# Binding a polar patch on a Vibrio LysR regulator

How do you grip a surface that is so comfortable in water? Our target is a LysR family transcriptional regulator from Vibrio, and the site mixes arginines and lysine with serines, threonines and a little exposed hydrocarbon. Any polar group that a binder covers must give up water, and it needs something in return.

Here is the target: MERHSLDDLLLFVSVARYQSLTQASERLNVPLATLSRKLKRLETNLNCRLFNRSAHHFALTNDGEKYYQLCEPLLLSLNNVTSRIATERQSLSGTSKYQRQLT

And here is our starting minibinder: MSRYTEEQIDAIAEAGLARYRARFGDDPRIAEIYVMLAGAVLDKDFGLTEEERADIREFAARHPEAVREILNQ

Computed backbone of the complex, before any changes:
């Protein structure tokens, strides 16, 4: 599995959530041309179209919706695990200091 | 294989888009089509669907000055 493909999946999920390439570009602080190219590369690698990108309309295709439904929960699960590890580490490592400051 | 690196393509497209916005205003839909056209022109590996080609042709018909600037890169 290619590591840079995971970064492209994160960009895809963000664009799908905002349903706007421009809003995702601003939110992620990624230049619009870079975001557009990376998403096109992802579609080429998957050999399917994920977005309709017309002058009138920007939306997920049927394949895009299926791909989003597969990717979004996996990415949320990874974020949840990472956050729980960081929270548990802070609690175990600094519990006595934290409790004294609150008292 | 493209004669430009990915970083060069992005920089050319962003500079062109900034010039286009300065002259004609900032329409997010046009900006999105602009960067797709720039990518397609500058990167031979940038594949287009038939629907994307149709959208780009429609844009090119309405904005020949923008197309000319991209082609002169």
């Amino acid at each position: 599995m290619e590591r840079h493909s995971l970064d492209d999946l994160l960009l895809f999920v963000s664009v799908a959530r905002y349903q706007s390439l421009t809003q995702a570009s601003e939110r992620l602080n990624v230049p619009l041309a870079t975001l557009s190219r990376k998403l096109k590369r992802l579609e080429t690698n998957l050999n399917c179209r994920l977005f309709n990108r017309s002058a009138h309309h920007f939306a997920l295709t049927n394949d895009g919706e299926k791909y989003y439904q597969l990717c979004e929960p996996l990415l949320l699960s990874l974020n949840n695990v990472t956050s729980r590890i960081a929270t548990e580490r802070q609690s175990l490592s600094g519990t006595s200091k934290y409790q004294r400051q609150l008292t | 294989m493209s004669r430009y690196t990915e970083e060069q393509i992005d920089a050319i497209a962003e500079a062109g888009l900034a010039r286009y916005r300065a002259r004609f205003g900032d329409d997010p839909r046009i900006a999105e089509i602009y960067v797709m056209l720039a990518g397609a022109v500058l990167d031979k590996d940038f594949g287009l669907t038939e629907e994307e080609r149709a959208d780009i042709r429609e844009f090119a018909a309405r904005h020949p000055e923008a197309v000319r600037e991209i082609l002169n890169q």

Every structure and binding outcome you will meet is computed, not measured.

At the start, the binder's first helix meets the target around P31 to R41, its second meets target L21 to S36, and a loop and third helix reach target K40, R49 and S54. All mutations are in the binder. Each mutant is built on the best design so far, the reference, and compared with it.

## 1. V35I and G47S

With V35I and G47S installed, the binder is predicted to be far inferior. In the reference, V35 nestles against target L32, A33 and S36, and the backbone of loop residue G47 hydrogen-bonds to target K40. The mutant has no reliable docked arrangement. Isoleucine may crowd its site, or the loop may need glycine's flexibility.

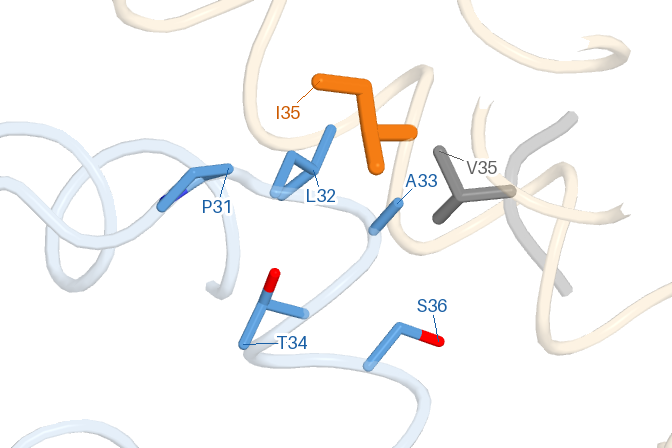
V35I overlaid on the reference pose near target L32, A33 and S36, with the old side chain gray, the new one orange and target residues blue. These views use one predicted model apiece and draw its polar contacts as dashes; the text counts only contacts that most of the models share.

## 2. I30L and F46Y

After I30L and F46Y, the binder is predicted to bind more tightly. Position 30, in the second helix, has no lasting target contact either way. In the loop, tyrosine keeps phenylalanine's contact with target R37 and K40 and adds a hydrogen bond to target S36, which binder V35 stops touching. The hydroxyl is an attractive explanation, though it isn't tested alone. Both mutations enter the reference.

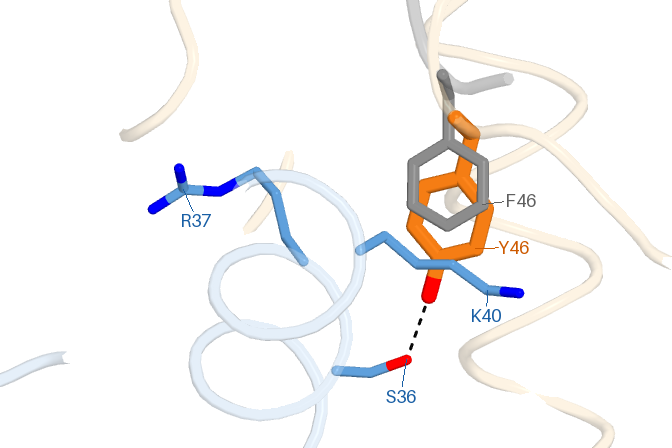
F46Y beside target S36, R37 and K40.

## 3. D10E and E52K

The pair D10E and E52K strongly disfavors predicted binding. D10, in the first helix, hydrogen-bonds to target T34 and forms a salt bridge with R37. E52, in the third, pairs with target K40 and R53. The mutant cannot be placed with confidence. Lysine facing positive charges is an obvious suspect, but the longer acid could also spoil the fit.

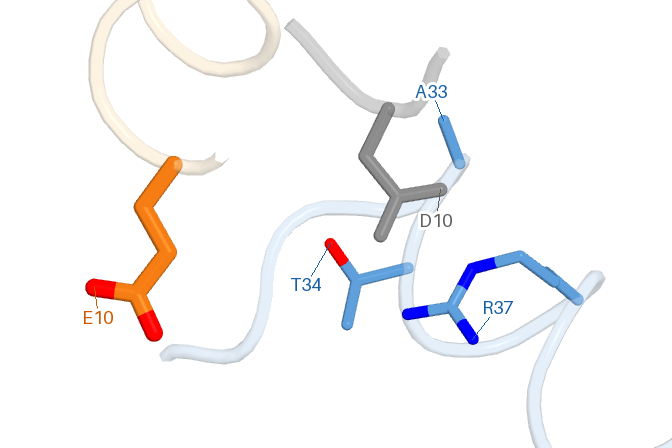
D10E overlaid on the reference pose near target A33, T34 and R37.

## 4. L17F

L17F: a much worse binder, by prediction. This first-helix leucine only grazes target L32, yet replacing it is enough to leave the docking uncertain. Perhaps the rigid ring doesn't fit, or it disturbs the binder's own core. A light contact need not mean spare room.

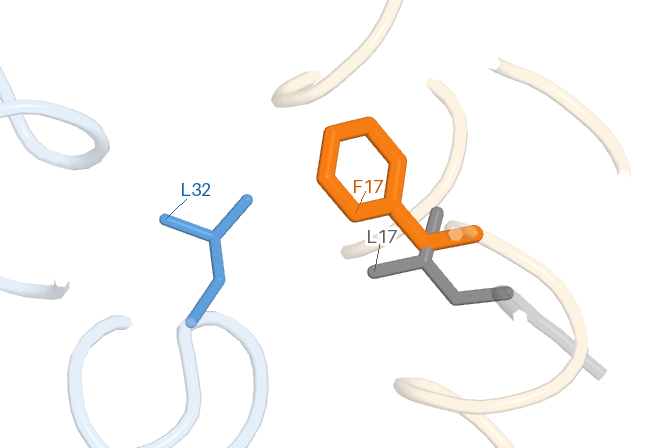
L17F beside target L32.

## 5. L48F and E51Y

Here's the takeaway for L48F and E51Y: predicted binding deteriorates. In the loop, F48 leans on target K40, which leucine only brushed. In the third helix, Y51 lies against target R49, whereas glutamate touched S54. But binder Y46 and D55 lose their hydrogen bonds to target S36 and the A55 backbone, and binder E52 approaches the like-charged target E43. The added rings apparently don't repay those costs.

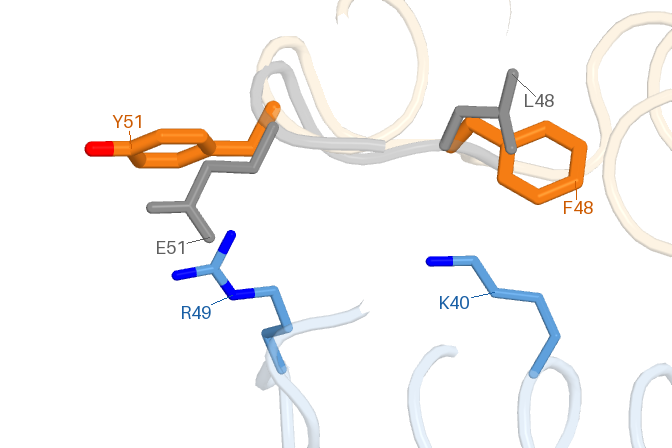
L48F and E51Y near target K40 and R49, with the old binder overlaid on the new pose.

## 6. E6D and Y46N

With E6D and Y46N installed, we expect an inferior binder. The shorter acid at position 6, in the first helix, keeps its salt bridges to target R37 and R41. N46, however, gives up the hydrogen bond to target S36 and the contact with R37, and scarcely reaches K40. That points toward the missing ring, without clearing E6D.

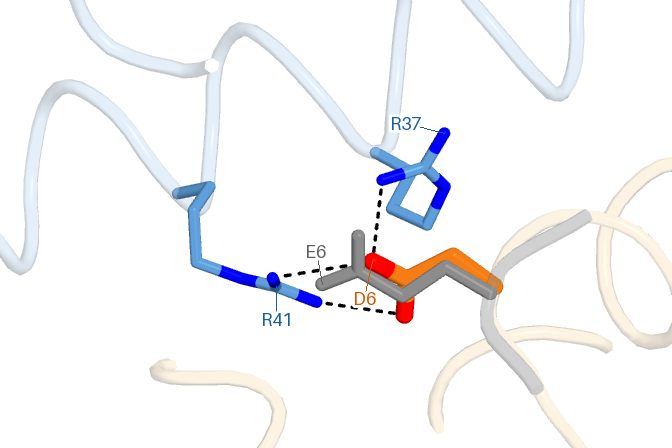
E6D beside target R37 and R41.

## 7. P28F and E51D

After P28F and E51D, the binder is expected to bind far more loosely. P28, in the second helix, rests on target T22 and hydrogen-bonds to it through the backbone, while E51 touches target S54. No convincing complex emerges. A bulky ring may be awkward beside T22, but we can't separate that from shortening the acid.

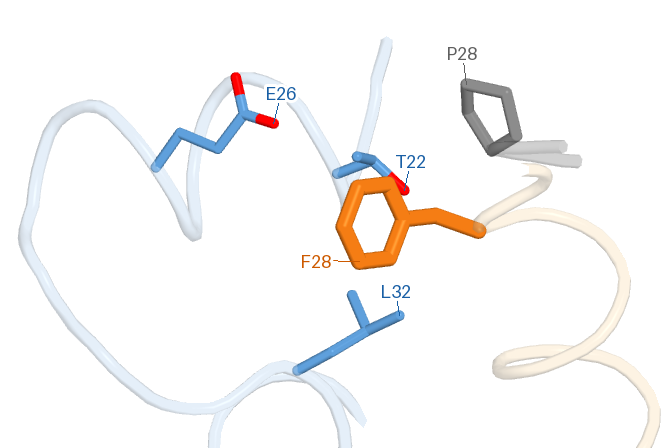
P28F overlaid on the reference pose near target T22, E26 and L32.

## 8. E14Y and V35A

Together, E14Y and V35A weigh heavily against binding in the model, which finds no dependable pose. E14, in the first helix, lies against target P31 and A33 and hydrogen-bonds to the backbone of L32 and A33. A carboxylate suits exposed backbone NH groups, and tyrosine is a poor substitute. Alanine at 35 also offers less surface to target L32 and A33. Either could matter.

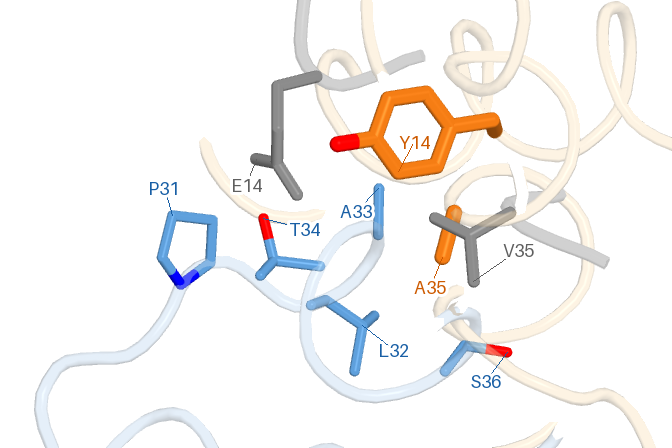
E14Y and V35A overlaid on the reference pose near target P31, L32, A33 and S36.

## 9. E14V and R29K

E14V with R29K: a far worse predicted binder, with no settled placement. Valine's side chain cannot hydrogen-bond to the target backbone as E14 does. In the second helix, R29 hydrogen-bonds to the backbone of target S54 and touches target A55, and lysine keeps its charge but not its shape. Losing E14 is the common thread with the previous mutant, though neither isolates it.

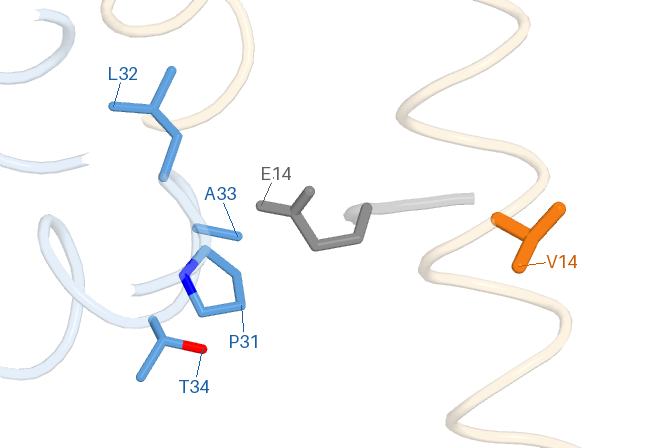
E14V overlaid on the reference pose near target P31, L32, A33 and T34.

## 10. E6L and L48R

The takeaway for E6L and L48R is that predicted binding deteriorates sharply. Leucine removes the charge that paired with target R37 and R41. Arginine adds positive charge where L48 skimmed target K40 and R49. We get no trustworthy structure to inspect, but both changes plausibly work against this basic surface.

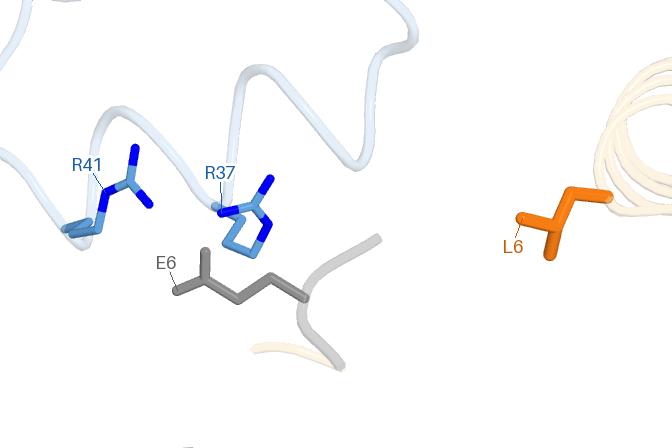
E6L overlaid on the reference pose near target R37 and R41.

## 11. D55A

With D55A installed, the binder is predicted to be superior. This third-helix aspartate touches target S54 and A55 and hydrogen-bonds to the latter's backbone. Alanine gives up that bond but stays against target A55, and binder R29 gains contact with target H56 and H57. Why might losing a hydrogen bond help? Stripping water from the carboxylate may cost more than the bond returns, and alanine also suits a helix. D55A joins the reference.

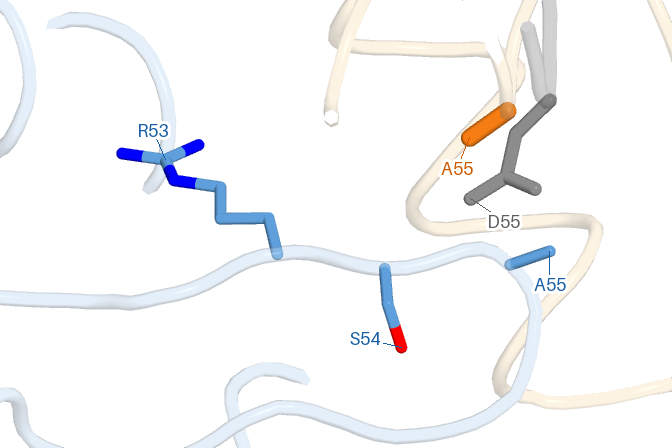
D55A beside target R53, S54 and A55.

## 12. M36L and H63F

After M36L and H63F, predicted binding is much weaker, and the docking is unresolved. M36, in the second helix, lies against target R53, and branched leucine may follow that side chain less well than flexible methionine. H63 sits in a loop with no persistent target contact. We can't divide the blame from this mutant.

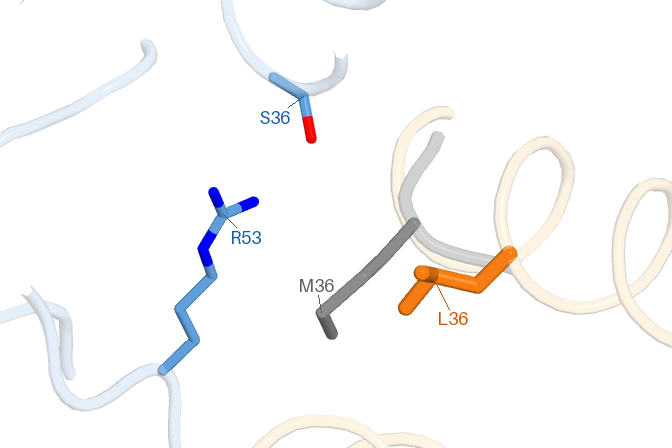
M36L overlaid on the reference pose near target S36 and R53.

## 13. P28E and H63F

Combining P28E with H63F strongly disfavors modelled binding. Glutamate replaces the proline that rests on target T22, and no credible pose shows us what it does there. Notice that H63F appears here and in the previous mutant, so we should hesitate to blame the glutamate.

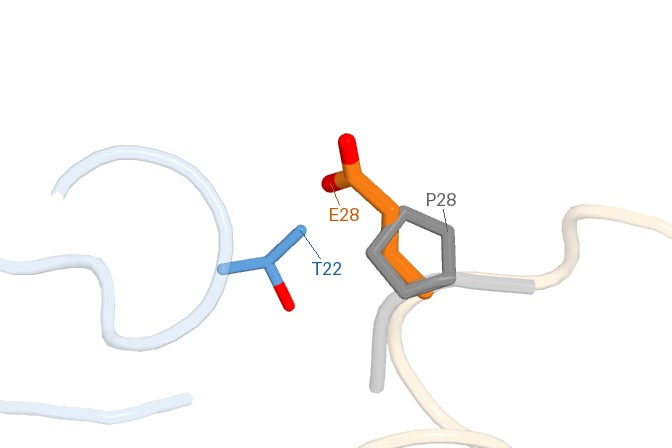
P28E overlaid on the reference pose near target T22.

## 14. Y20F and P28E

Y20F with P28E: a better predicted binder. E28 keeps the contact with target T22 and trades proline's backbone hydrogen bond for a bond to target S20, whose hydroxyl suits a carboxylate. Position 20 of the binder, in the first helix, stays off the target with either ring. The new bond may help, but so might an internal effect of Y20F. We carry both forward.

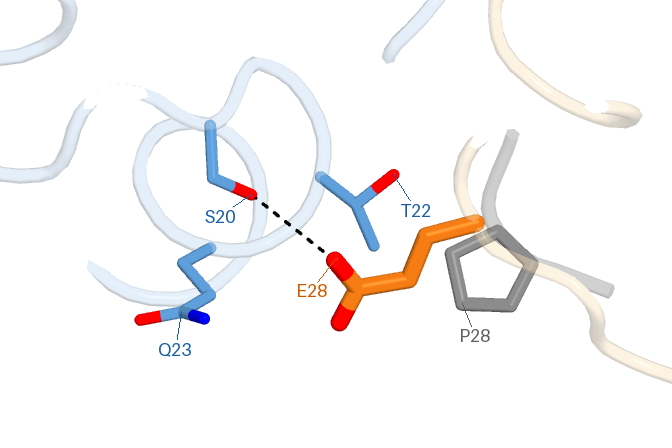
P28E beside target S20, T22 and Q23.

## 15. A31G and Y46N

Here's the takeaway for A31G and Y46N: predicted binding falls steeply. Position 31, in the second helix, only brushes target L32 before and after, though glycine may loosen that helix. N46 again loses the hydrogen bond to target S36 and makes just glancing contact with R37 and K40. Being polar, it seems, is not enough to replace tyrosine.

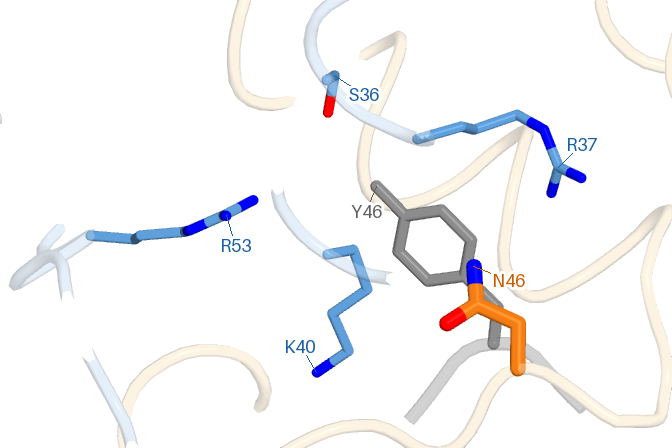
Y46N beside target S36, R37, K40 and R53.

## 16. L17M and G47Q

With L17M and G47Q installed, we expect a far inferior binder. In the current reference, L17 sits against target L32, and G47 still offers its backbone to target K40. The mutant finds no reliable fit. Both positions have now resisted different replacements, which suggests tight shape requirements, though here either could be responsible.

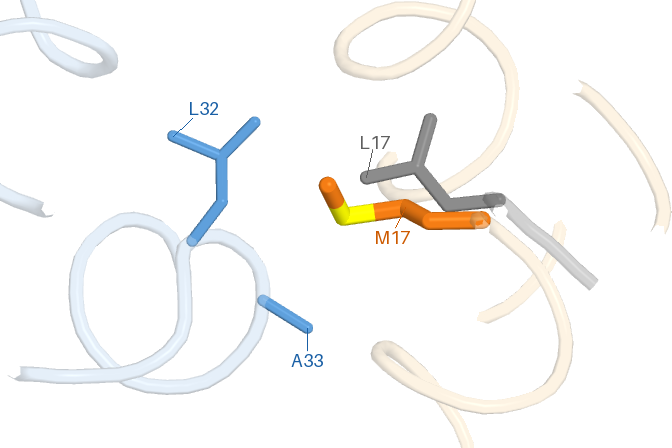
L17M overlaid on the reference pose near target L32 and A33.

## 17. A13D and E32N

After A13D and E32N, the binder is predicted to bind much more loosely, and its placement is uncertain. E32, in the second helix, hydrogen-bonds to the backbone of target L21 and T22 and to the T22 side chain, while touching L21 and L32. Asparagine is shorter and uncharged, so it probably can't sustain that network. D13 also brings a charge to the first helix, where alanine grazed nonpolar target A33.

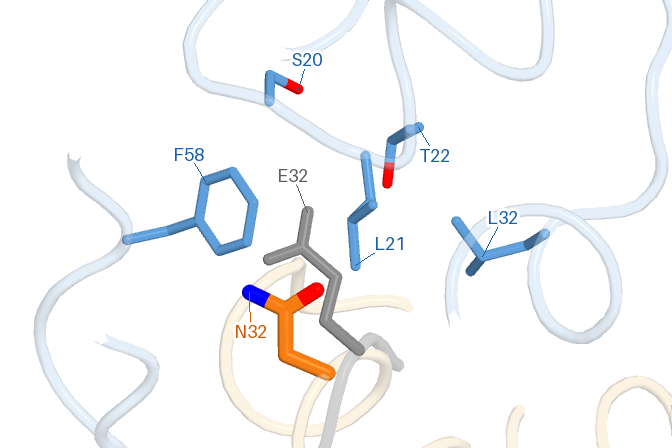
E32N beside target S20, L21, T22, L32 and F58.

## 18. V35L and A55V

Making V35L and A55V disfavors predicted binding. L35 adds target S36 to its contacts with L32 and A33, while V55 keeps target S54 but leaves target A55. Binder R29 gains hydrogen bonds to the backbone of target R53 and A55. Binder E32, though, picks up contact with target F58 and loses its hydrogen bonds to L21 and T22. The extra bulk may be nudging that glutamate off its partners.

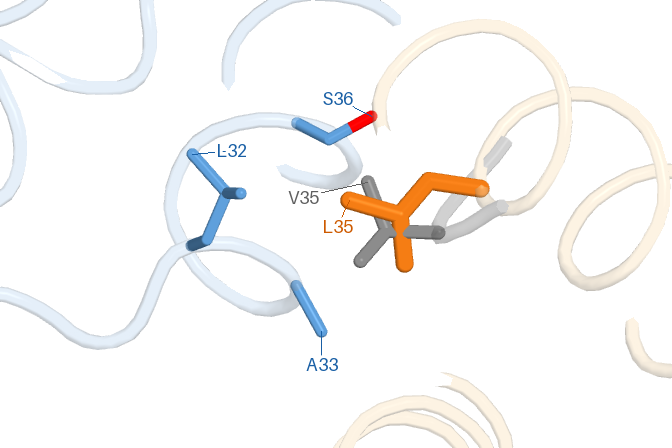
V35L beside target L32, A33 and S36.

## 19. H63F

H63F alone: a far worse predicted binder. Neither residue makes steady contact with the target, yet the binder settles differently. E28 loses its hydrogen bond to target S20, and E32 loses its bond to the target L21 backbone. Local contacts don't explain this, so the effect may travel through the binder's fold. It could also account for the outcomes of mutants 12 and 13.

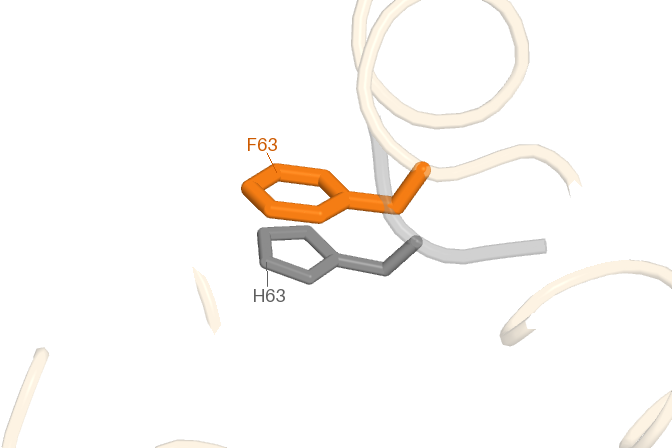
H63F with the old binder overlaid on the new pose, and no target residue near enough to draw.

## What this target wants

The best design is mutant 14, carrying Y20F, P28E, I30L, F46Y and D55A. It is predicted to bind far better than the starting design, with a confidently modelled interface.

Here is its sequence: MSRYTEEQIDAIAEAGLARFRARFGDDERLAEIYVMLAGAVLDKDYGLTEEERAAIREFAARHPEAVREILNQ

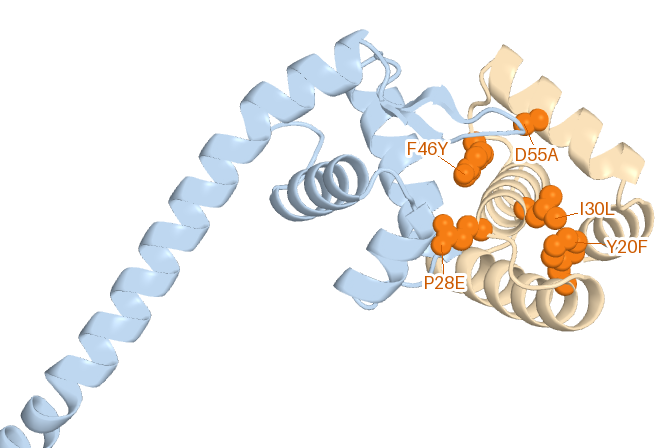
The whole final complex, with the target pale blue, the binder pale orange and the side chains that differ from the start as orange spheres.

Most mutations came in pairs, so the case for individual residues is often circumstantial. With that caution, the predictions favor acids with well-placed partners. Binder E6 and D10 face target R37, and E52 faces target K40 and R53. Binder E14 and E32 hydrogen-bond to the target backbone at L32 and A33 and at L21 and T22, respectively, while E28 reaches target S20.

Between these, the predictions favor modest nonpolar side chains: binder L17 and V35 against target L32, M36 along target R53, and a small alanine at 55 in place of an acid. Binder R29 meets the target loop from S54 to H57. The binder's own loop does best with tyrosine at 46, its ring against target R37 and K40 and its hydroxyl near S36, followed by glycine at 47.

And what do the predictions suggest avoiding? Positive charge facing the basic patch, removal of the backbone-binding glutamates, extra bulk at 17 or 35, and phenylalanine at 63, even though that position lies off the interface.